Tuning a nanobody against a bacterial cofactor biosynthesis protein

A phenylalanine on a loop is the landmark of this site, found on a bacterial dinitrogenase iron-molybdenum cofactor biosynthesis domain-containing protein. The binder is a 123-residue nanobody. Every structure and outcome here comes from computer prediction rather than measurement.

Target sequence: MKIAIESNDGVTIKSPFVRTTGYLVYDVEQSGITGTEFRKTESKQKTVGPVTKLPVMVNDCKTVISRGMNRGNLQSLKEKGIDVFITFKLSARDAVKFYLKENLINSKTLY

Starting nanobody: EVQLVESGGGLVQPGGSLRLSCAASGFTFSSYVMSWVRQAPGKGLEWVATINPDGSEKDYVDSVQGRFTISRDNAKKSLYLQMNSLRAEDTAVYYCARHDVIGGVIITDGGKRGQGTLVTVSS

Folding the sequences together gives this model.
């Protein structure tokens, strides 16, 4: 399964009050984290399809880890059945490790 | 009734300092994420700083990082903003803001604000 973290730099969780420009996405299996990908939003880059909106960028993710978000973004994630996990960690890696310790290692190591 | 009352604004020279205060009443202050936001003349609201309920986590917009310090005193139900090395671009009405929480999620838009306190940075 996939866990996304709101991140504009691919290392830290962005401030909840700045515009989200990307997600750090972890692939998680029974053995733990198996991969990572940094997904950036864009508006004028070499994109052949429609401009990607934030909820569409994480449609394949089970959970978005965040430090907070506006009402519209929260509603969009809930409508797509994507869980939101709030953290005050600054490091994206620390946040995902904490999330997995709390939520997935025991009963949800399977996708 | 939820009330937030800002104070401490005034006229200050560039490089000067001010300390803003916000007195909170009508809610359990120690349970809420609090922010300072500001509105410069002719512009929209800009987020400045945020502090979590116990004061252990703080965050700032880049333009004030290292110059401004947010703090809170939960016993006095008060929020503070220490502003140092003030610049002309810091001129704004400053608002104390309480953030809503929905399903455990901190909501960044809306919420309760006070009437504001004017900070003018000018020679």
């Amino acid at each position: 399964m996939k866990i996304a973290i709101e991140s504009n730099d691919g290392v830290t969780i962005k401030s909840p009050f700045v515009r989200t420009t990307g997600y750090l996405v972890y692939d998680v299996e029974q053995s733990g984290i198996t991969g990572t990908e940094f997904r950036k939003t864009e508006s004028k880059q070499k994109t052949v399809g429609p401009v990607t909106k934030l909820p569409v960028m994480v449609n394949d993710c089970k959970t978005v880890i965040s430090r907070g978000m506006n009402r519209g973004n929260l509603q969009s994630l809930k409508e797509k059945g994507i869980d939101v996990f709030i953290t005050f960690k600054l490091s994206a890696r620390d946040a995902v490790k904490f999330y997995l310790k709390e939520n997935l290692i025991n009963s949800k190591t399977l996708y | 009734e939820v009330q937030l009352v800002e104070s401490g604004g005034g006229l200050v020279q560039p490089g000067g300092s001010l300390r803003l205060s916000c007195a909170a009443s009508g809610f359990t202050f120690s349970s809420y994420v609090m922010s300072w936001v500001r509105q410069a003349p002719g512009k929209g609201l800009e987020w400045v700083a945020t502090i979590n309920p116990d004061g252990s986590e703080k965050d700032y917009v880049d333009s004030v990082q290292g110059r401004f310090t947010i703090s809170r005193d939960n016993a006095k139900k008060s929020l503070y903003l220490q502003m140092n090395s003030l610049r002309a671009e810091d001129t704004a009405v400053y608002y104390c803001a309480r953030h809503d929480v929905i399903g455990g999620v901190i909501i960044t838009d809306g919420g309760k604000r006070g009437q504001g306190t004017l900070v003018t940075v000018s020679s």

Numbering runs sequentially along each chain, not by an antibody scheme. Initially, binder W47, T50 and H99 gather around that phenylalanine, F17, while CDR2 meets target R67 and F88. CDR3 pairs backbones with target M69 and reaches the helix carrying R71 and L74. Each variant is made from the incumbent, the best design so far.

Would D109->E in CDR3 change how the nanobody binds? Yes, binding is predicted to weaken. The aspartate rests against target N70 and holds R71 through hydrogen bonds and a salt bridge. Glutamate keeps the charge, but its extra length may disturb that fit; the variant cannot be placed reliably enough to tell.

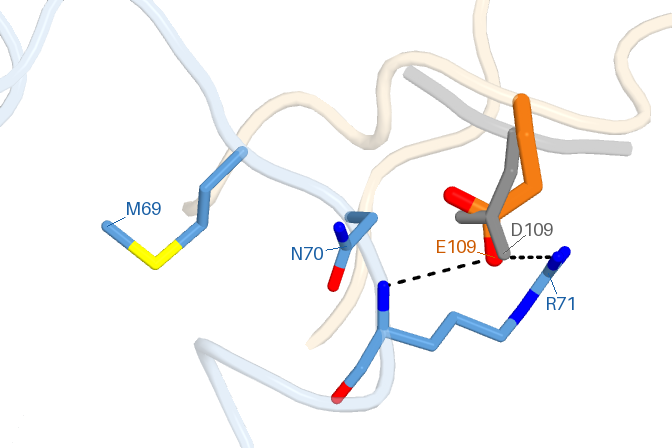
D109->E, with the old side chain gray, the new one orange, and target M69, N70 and R71 blue. Here and below, any dashes link polar atoms that lie close in one sampled model; the text goes by what most predictions agree on, which may be fewer bonds.

Are E57->H in CDR2 with G104->E and D109->L in CDR3 worth making? Probably not; binding is predicted to fall. Binder E57 lies against target F88, G104 grazes target I86, and D109 makes a salt bridge that leucine cannot. The new arrangement is uncertain, and no single mutation can be blamed.

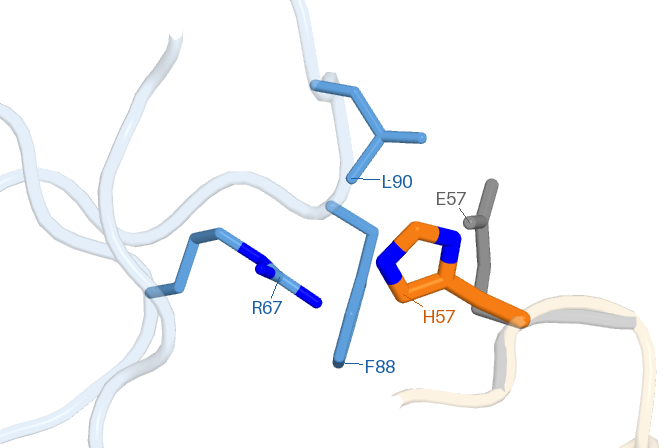
E57->H near target R67, F88 and L90, with the variant laid onto the earlier pose.

Will V33->M in CDR1 let the binder engage more strongly? No, less strongly, by prediction. The valine has no consistent partner on the target, and the variant finds no dependable placement, so the contacts leave this loss unexplained.

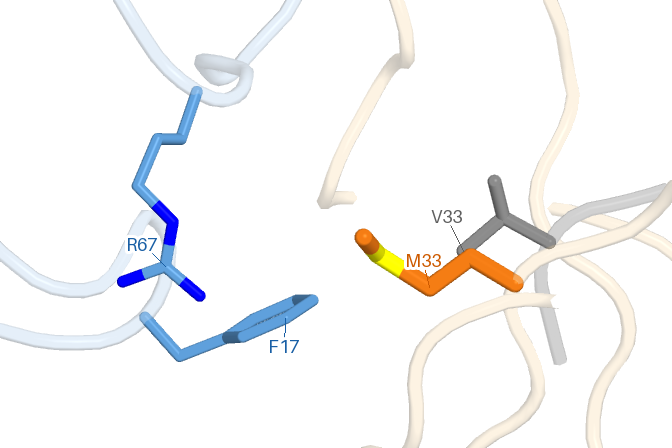
V33->M with target F17 and R67.

What should we expect H99->I in CDR3 to do to binding? Probably weaken it. The histidine lies against target F17, and its flat ring may suit that aromatic neighbour better than a branched chain does. Where the isoleucine sits is unclear.

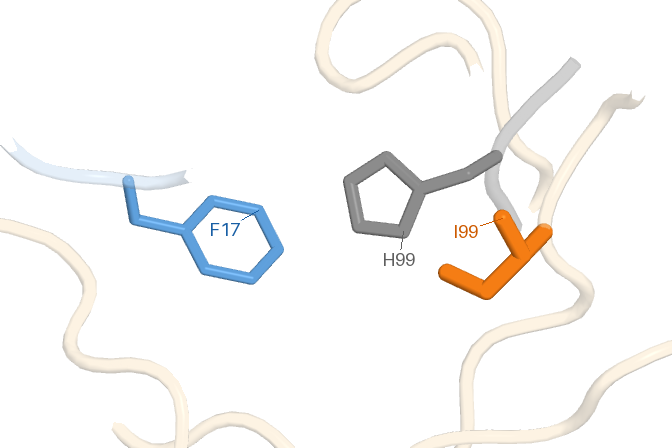
H99->I beside target F17.

Would I106->F in CDR3 make a difference? No, predicted binding is essentially unchanged, and the incumbent stays. The backbone hydrogen bond to target M69 survives, while the side chain trades target F88 for P16, F17 and G68. Binder W47 also loses touch with target S15, so gains and losses may cancel.

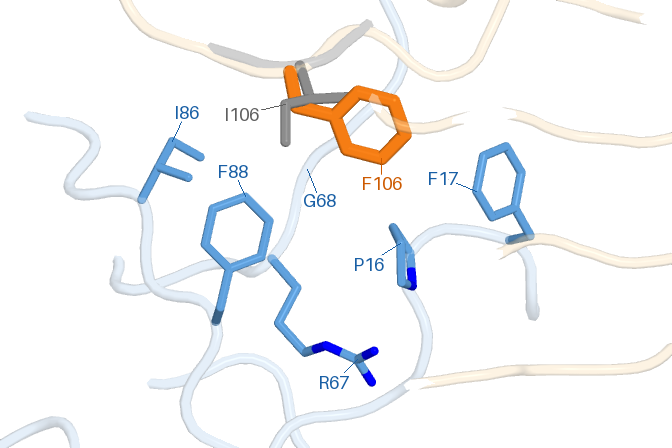
I106->F among target P16, F17, G68 and F88.

Is H99->Q worth a try? Probably not; weaker binding is predicted. Glutamine offers polarity like histidine's but no ring to lay against target F17. That could be the cost, although the modelled complex is too uncertain to show it.

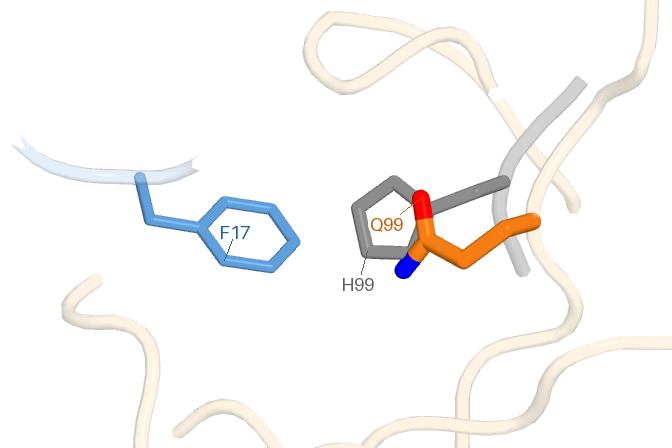
H99->Q beside target F17.

Will G103->D, I106->P and D109->E, all in CDR3, tighten the grip? Yes, predicted binding is stronger, and this becomes the incumbent. Where glycine had no lasting contact, D103 forms a salt bridge with K78 on the target helix. P106 leaves target F88 for G68 and I86, keeps the backbone bond to M69, and may stiffen the binder's loop. E109 still touches target N70 and bonds to the R71 backbone, but lacks the salt bridge. Since D109->E alone was unfavorable, the other mutations probably outweigh it or change its setting; their shares cannot be separated.

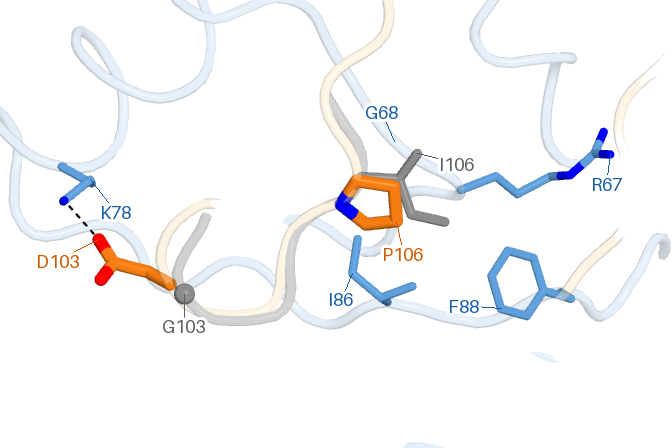
I106->P and G103->D with target G68, K78, I86 and F88.

What would V33->M be expected to do to binding now? Probably strengthen it, and the mutation is kept. In this incumbent the valine touches target F88, whereas the longer, flexible methionine reaches F17. Binder E57 also gains contact with target L90. The same mutation hurt the starting design, which suggests that its value depends on how the surrounding loops sit.

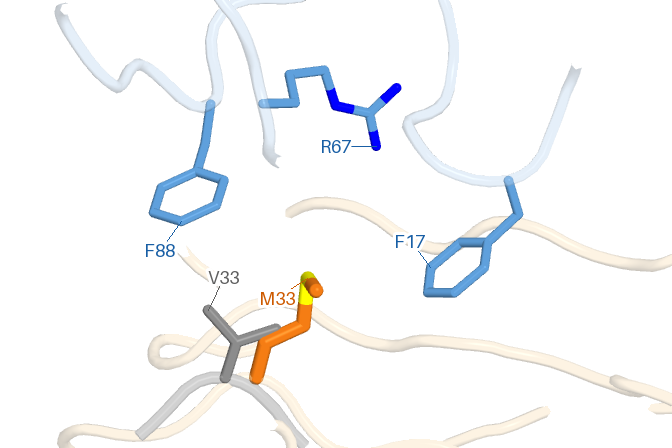
V33->M with target F17, R67 and F88.

Would H99->L, V101->T and T108->V in CDR3 alter binding? Yes, it is computed to be weaker. L99 still meets target F17, position 101 remains without a steady partner, and V108 keeps the backbone bond to target M69. Valine, however, has no hydroxyl, and the hydrogen bond to the target's N70 backbone disappears. Binder M33 moves from F17 to F88, while target R71 loses a salt bridge with D100 and a backbone hydrogen bond with E109. Any of these could contribute.

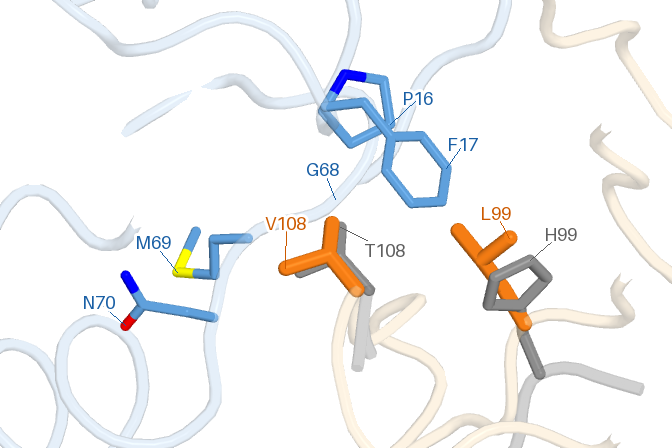
T108->V and H99->L with target P16, F17, M69 and N70.

Is E57->A in CDR2 worth it? Probably, yes: a large gain in binding is predicted, making this the incumbent. Glutamate lies against target F88 and L90, while alanine touches only L90. The benefit may come from removing a charge that prefers water from beside these greasy side chains.

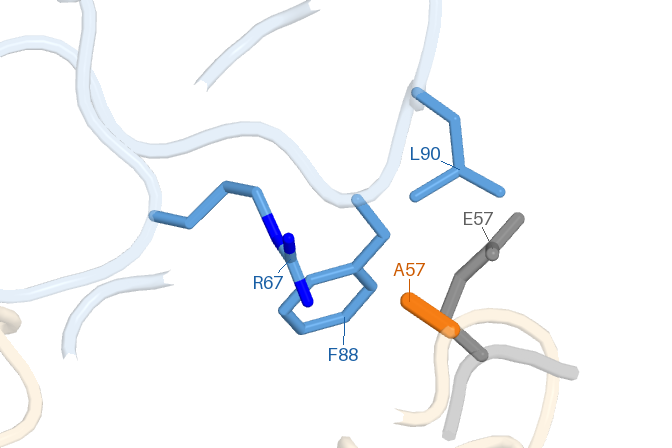
E57->A near target R67, F88 and L90.

Will H99->M, D103->G and I107->L in CDR3 give a stronger hold? No, a far weaker one is predicted. M99 stays against target F17, but glycine gives up the K78 salt bridge, and leucine lacks isoleucine's contact with target R71. The binder shifts, its M33 leaving F17 and its D100 and I102 losing their links to R71. The damage cannot be assigned to one mutation.

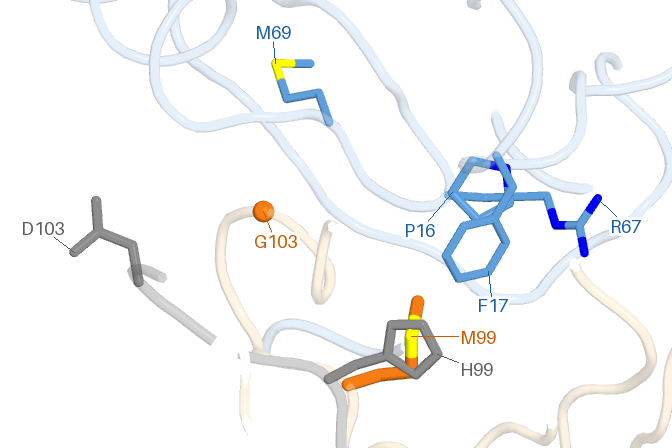
H99->M and D103->G with target P16, F17, R67 and M69, the old binder laid onto the new pose.

What should H99->L alone do to binding? The prediction is that it weakens it. Leucine touches target F17 as histidine does, but binder M33 loses that contact. Histidine may therefore help organize the cluster around F17 in a way that simple greasiness cannot.

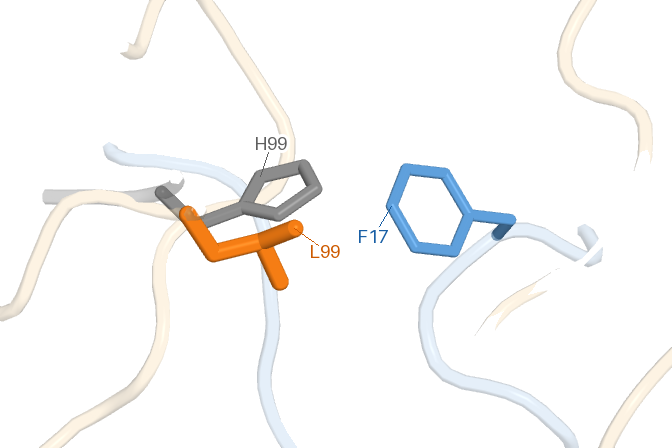
H99->L beside target F17.

Would P53->I in CDR2 leave binding any different? Yes, much weaker in the prediction. Proline rests on target F88, whereas isoleucine finds no stable partner and the binder changes position. The rigid ring probably shapes the loop as well as supplying contact.

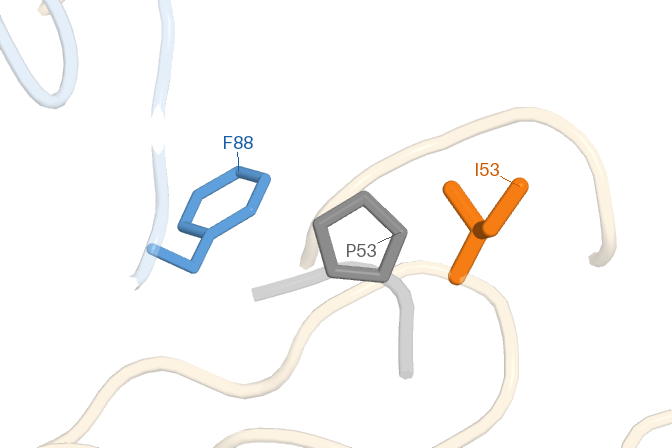
P53->I beside target F88.

How about T50->Y in CDR2: is it worthwhile? Probably not; binding is expected to drop. Threonine touches target F17, and tyrosine reaches P16 as well. The added contact does not explain the loss, though a bulky ring may crowd an already occupied spot.

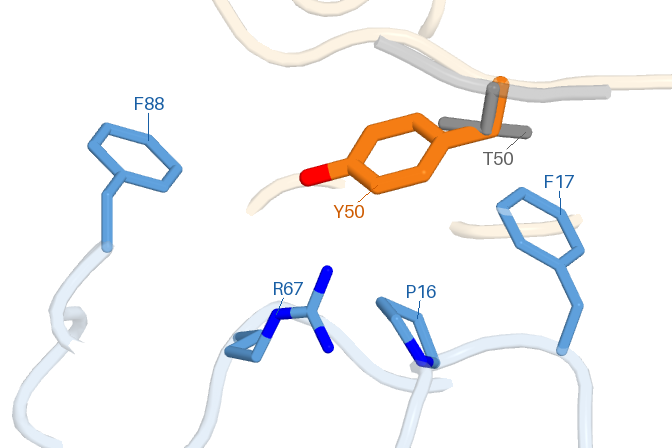
T50->Y with target P16, F17, R67 and F88.

Will N52->Y in CDR2 make the binder engage more firmly? No, far less firmly, as modelled. Both side chains meet target F88, but with tyrosine, binder P106 loses contact with target G68. The larger residue may keep CDR3 from seating closely.

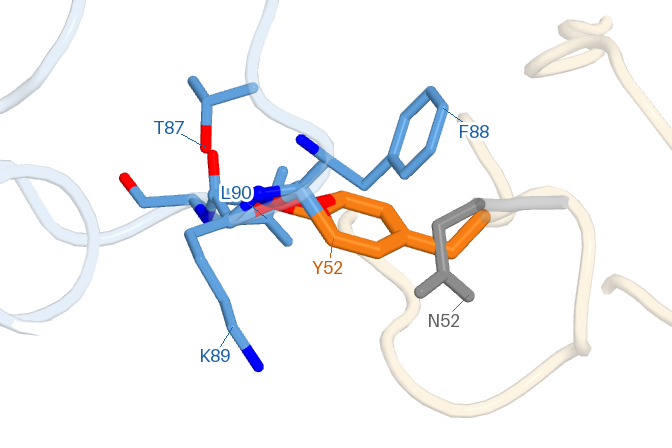
N52->Y near target T87, F88, K89 and L90, the old binder laid onto the new pose.

What can we expect I107->Y in CDR3 to do to binding? Probably weaken it greatly. Isoleucine lies along target R71, whose side chain offers a nonpolar stretch beneath its charged tip. Tyrosine may be too large there, but the variant has no trustworthy placement to confirm this.

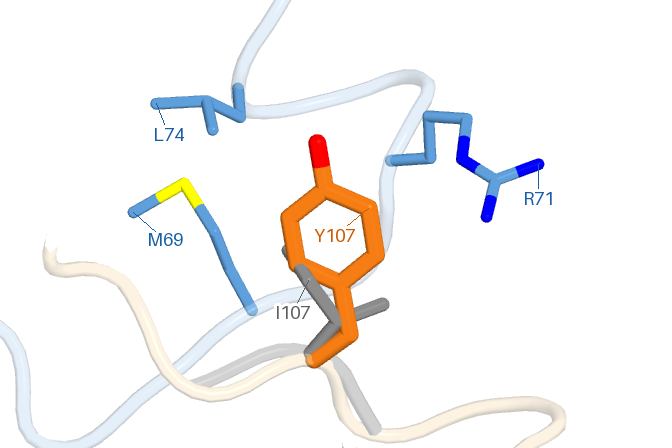
I107->Y with target M69, R71 and L74.

Would D59->N in CDR2 affect binding? Yes, it is predicted to fall sharply. Aspartate forms a salt bridge with target R67 and a hydrogen bond with S15. Asparagine hydrogen-bonds to R67 and merely touches S15. With size nearly unchanged, the lost negative charge is the likely cause.

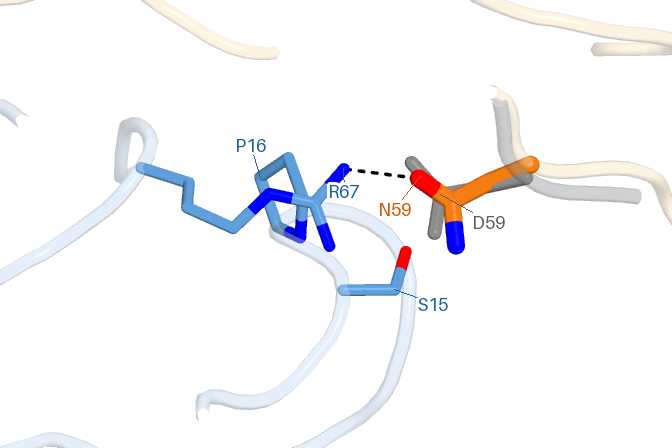
D59->N with target S15, P16 and R67.

The best design overall carries V33->M, E57->A, G103->D, I106->P and D109->E. Its interface is modelled with confidence, and its predicted binding is far stronger than that of the start.

Final nanobody: EVQLVESGGGLVQPGGSLRLSCAASGFTFSSYMMSWVRQAPGKGLEWVATINPDGSAKDYVDSVQGRFTISRDNAKKSLYLQMNSLRAEDTAVYYCARHDVIDGVPITEGGKRGQGTLVTVSS

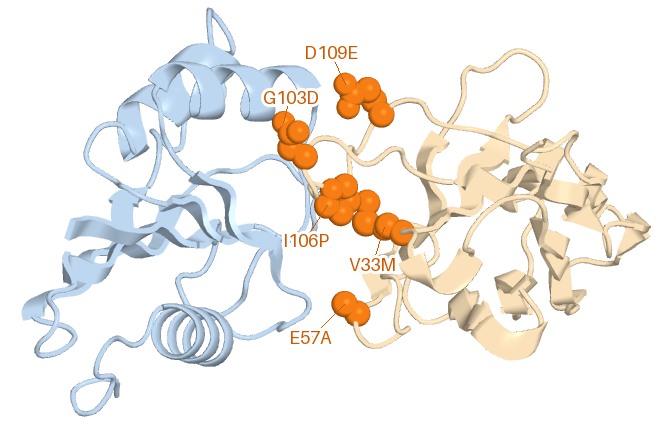
The final complex, with the target pale blue, the binder pale orange, and side chains that differ from the start as orange spheres.

For this target, the predictions favor a close-fitting cluster around F17, made of binder M33, W47, T50 and H99. Histidine is preferred at 99, and methionine helps at 33 only after the CDR3 changes. Facing target F88 and L90, they favor compact, uncharged residues: N52, P53 and A57. Acidic side chains belong opposite the target's positive charges, with binder D59 at R67, D100 at R71 and D103 at K78, though only D59 is tested alone.

Along CDR3, the favored design pairs the backbones of P106 and T108 with target M69, keeps a hydroxyl at 108, and lays aliphatic I102, V105 and I107 over the surface formed by target R71, L74, V84 and I86. The predictions argue against tyrosine at binder positions 50, 52 and 107, against replacing P53 or neutralizing D59, and against assuming that more contact means a better design.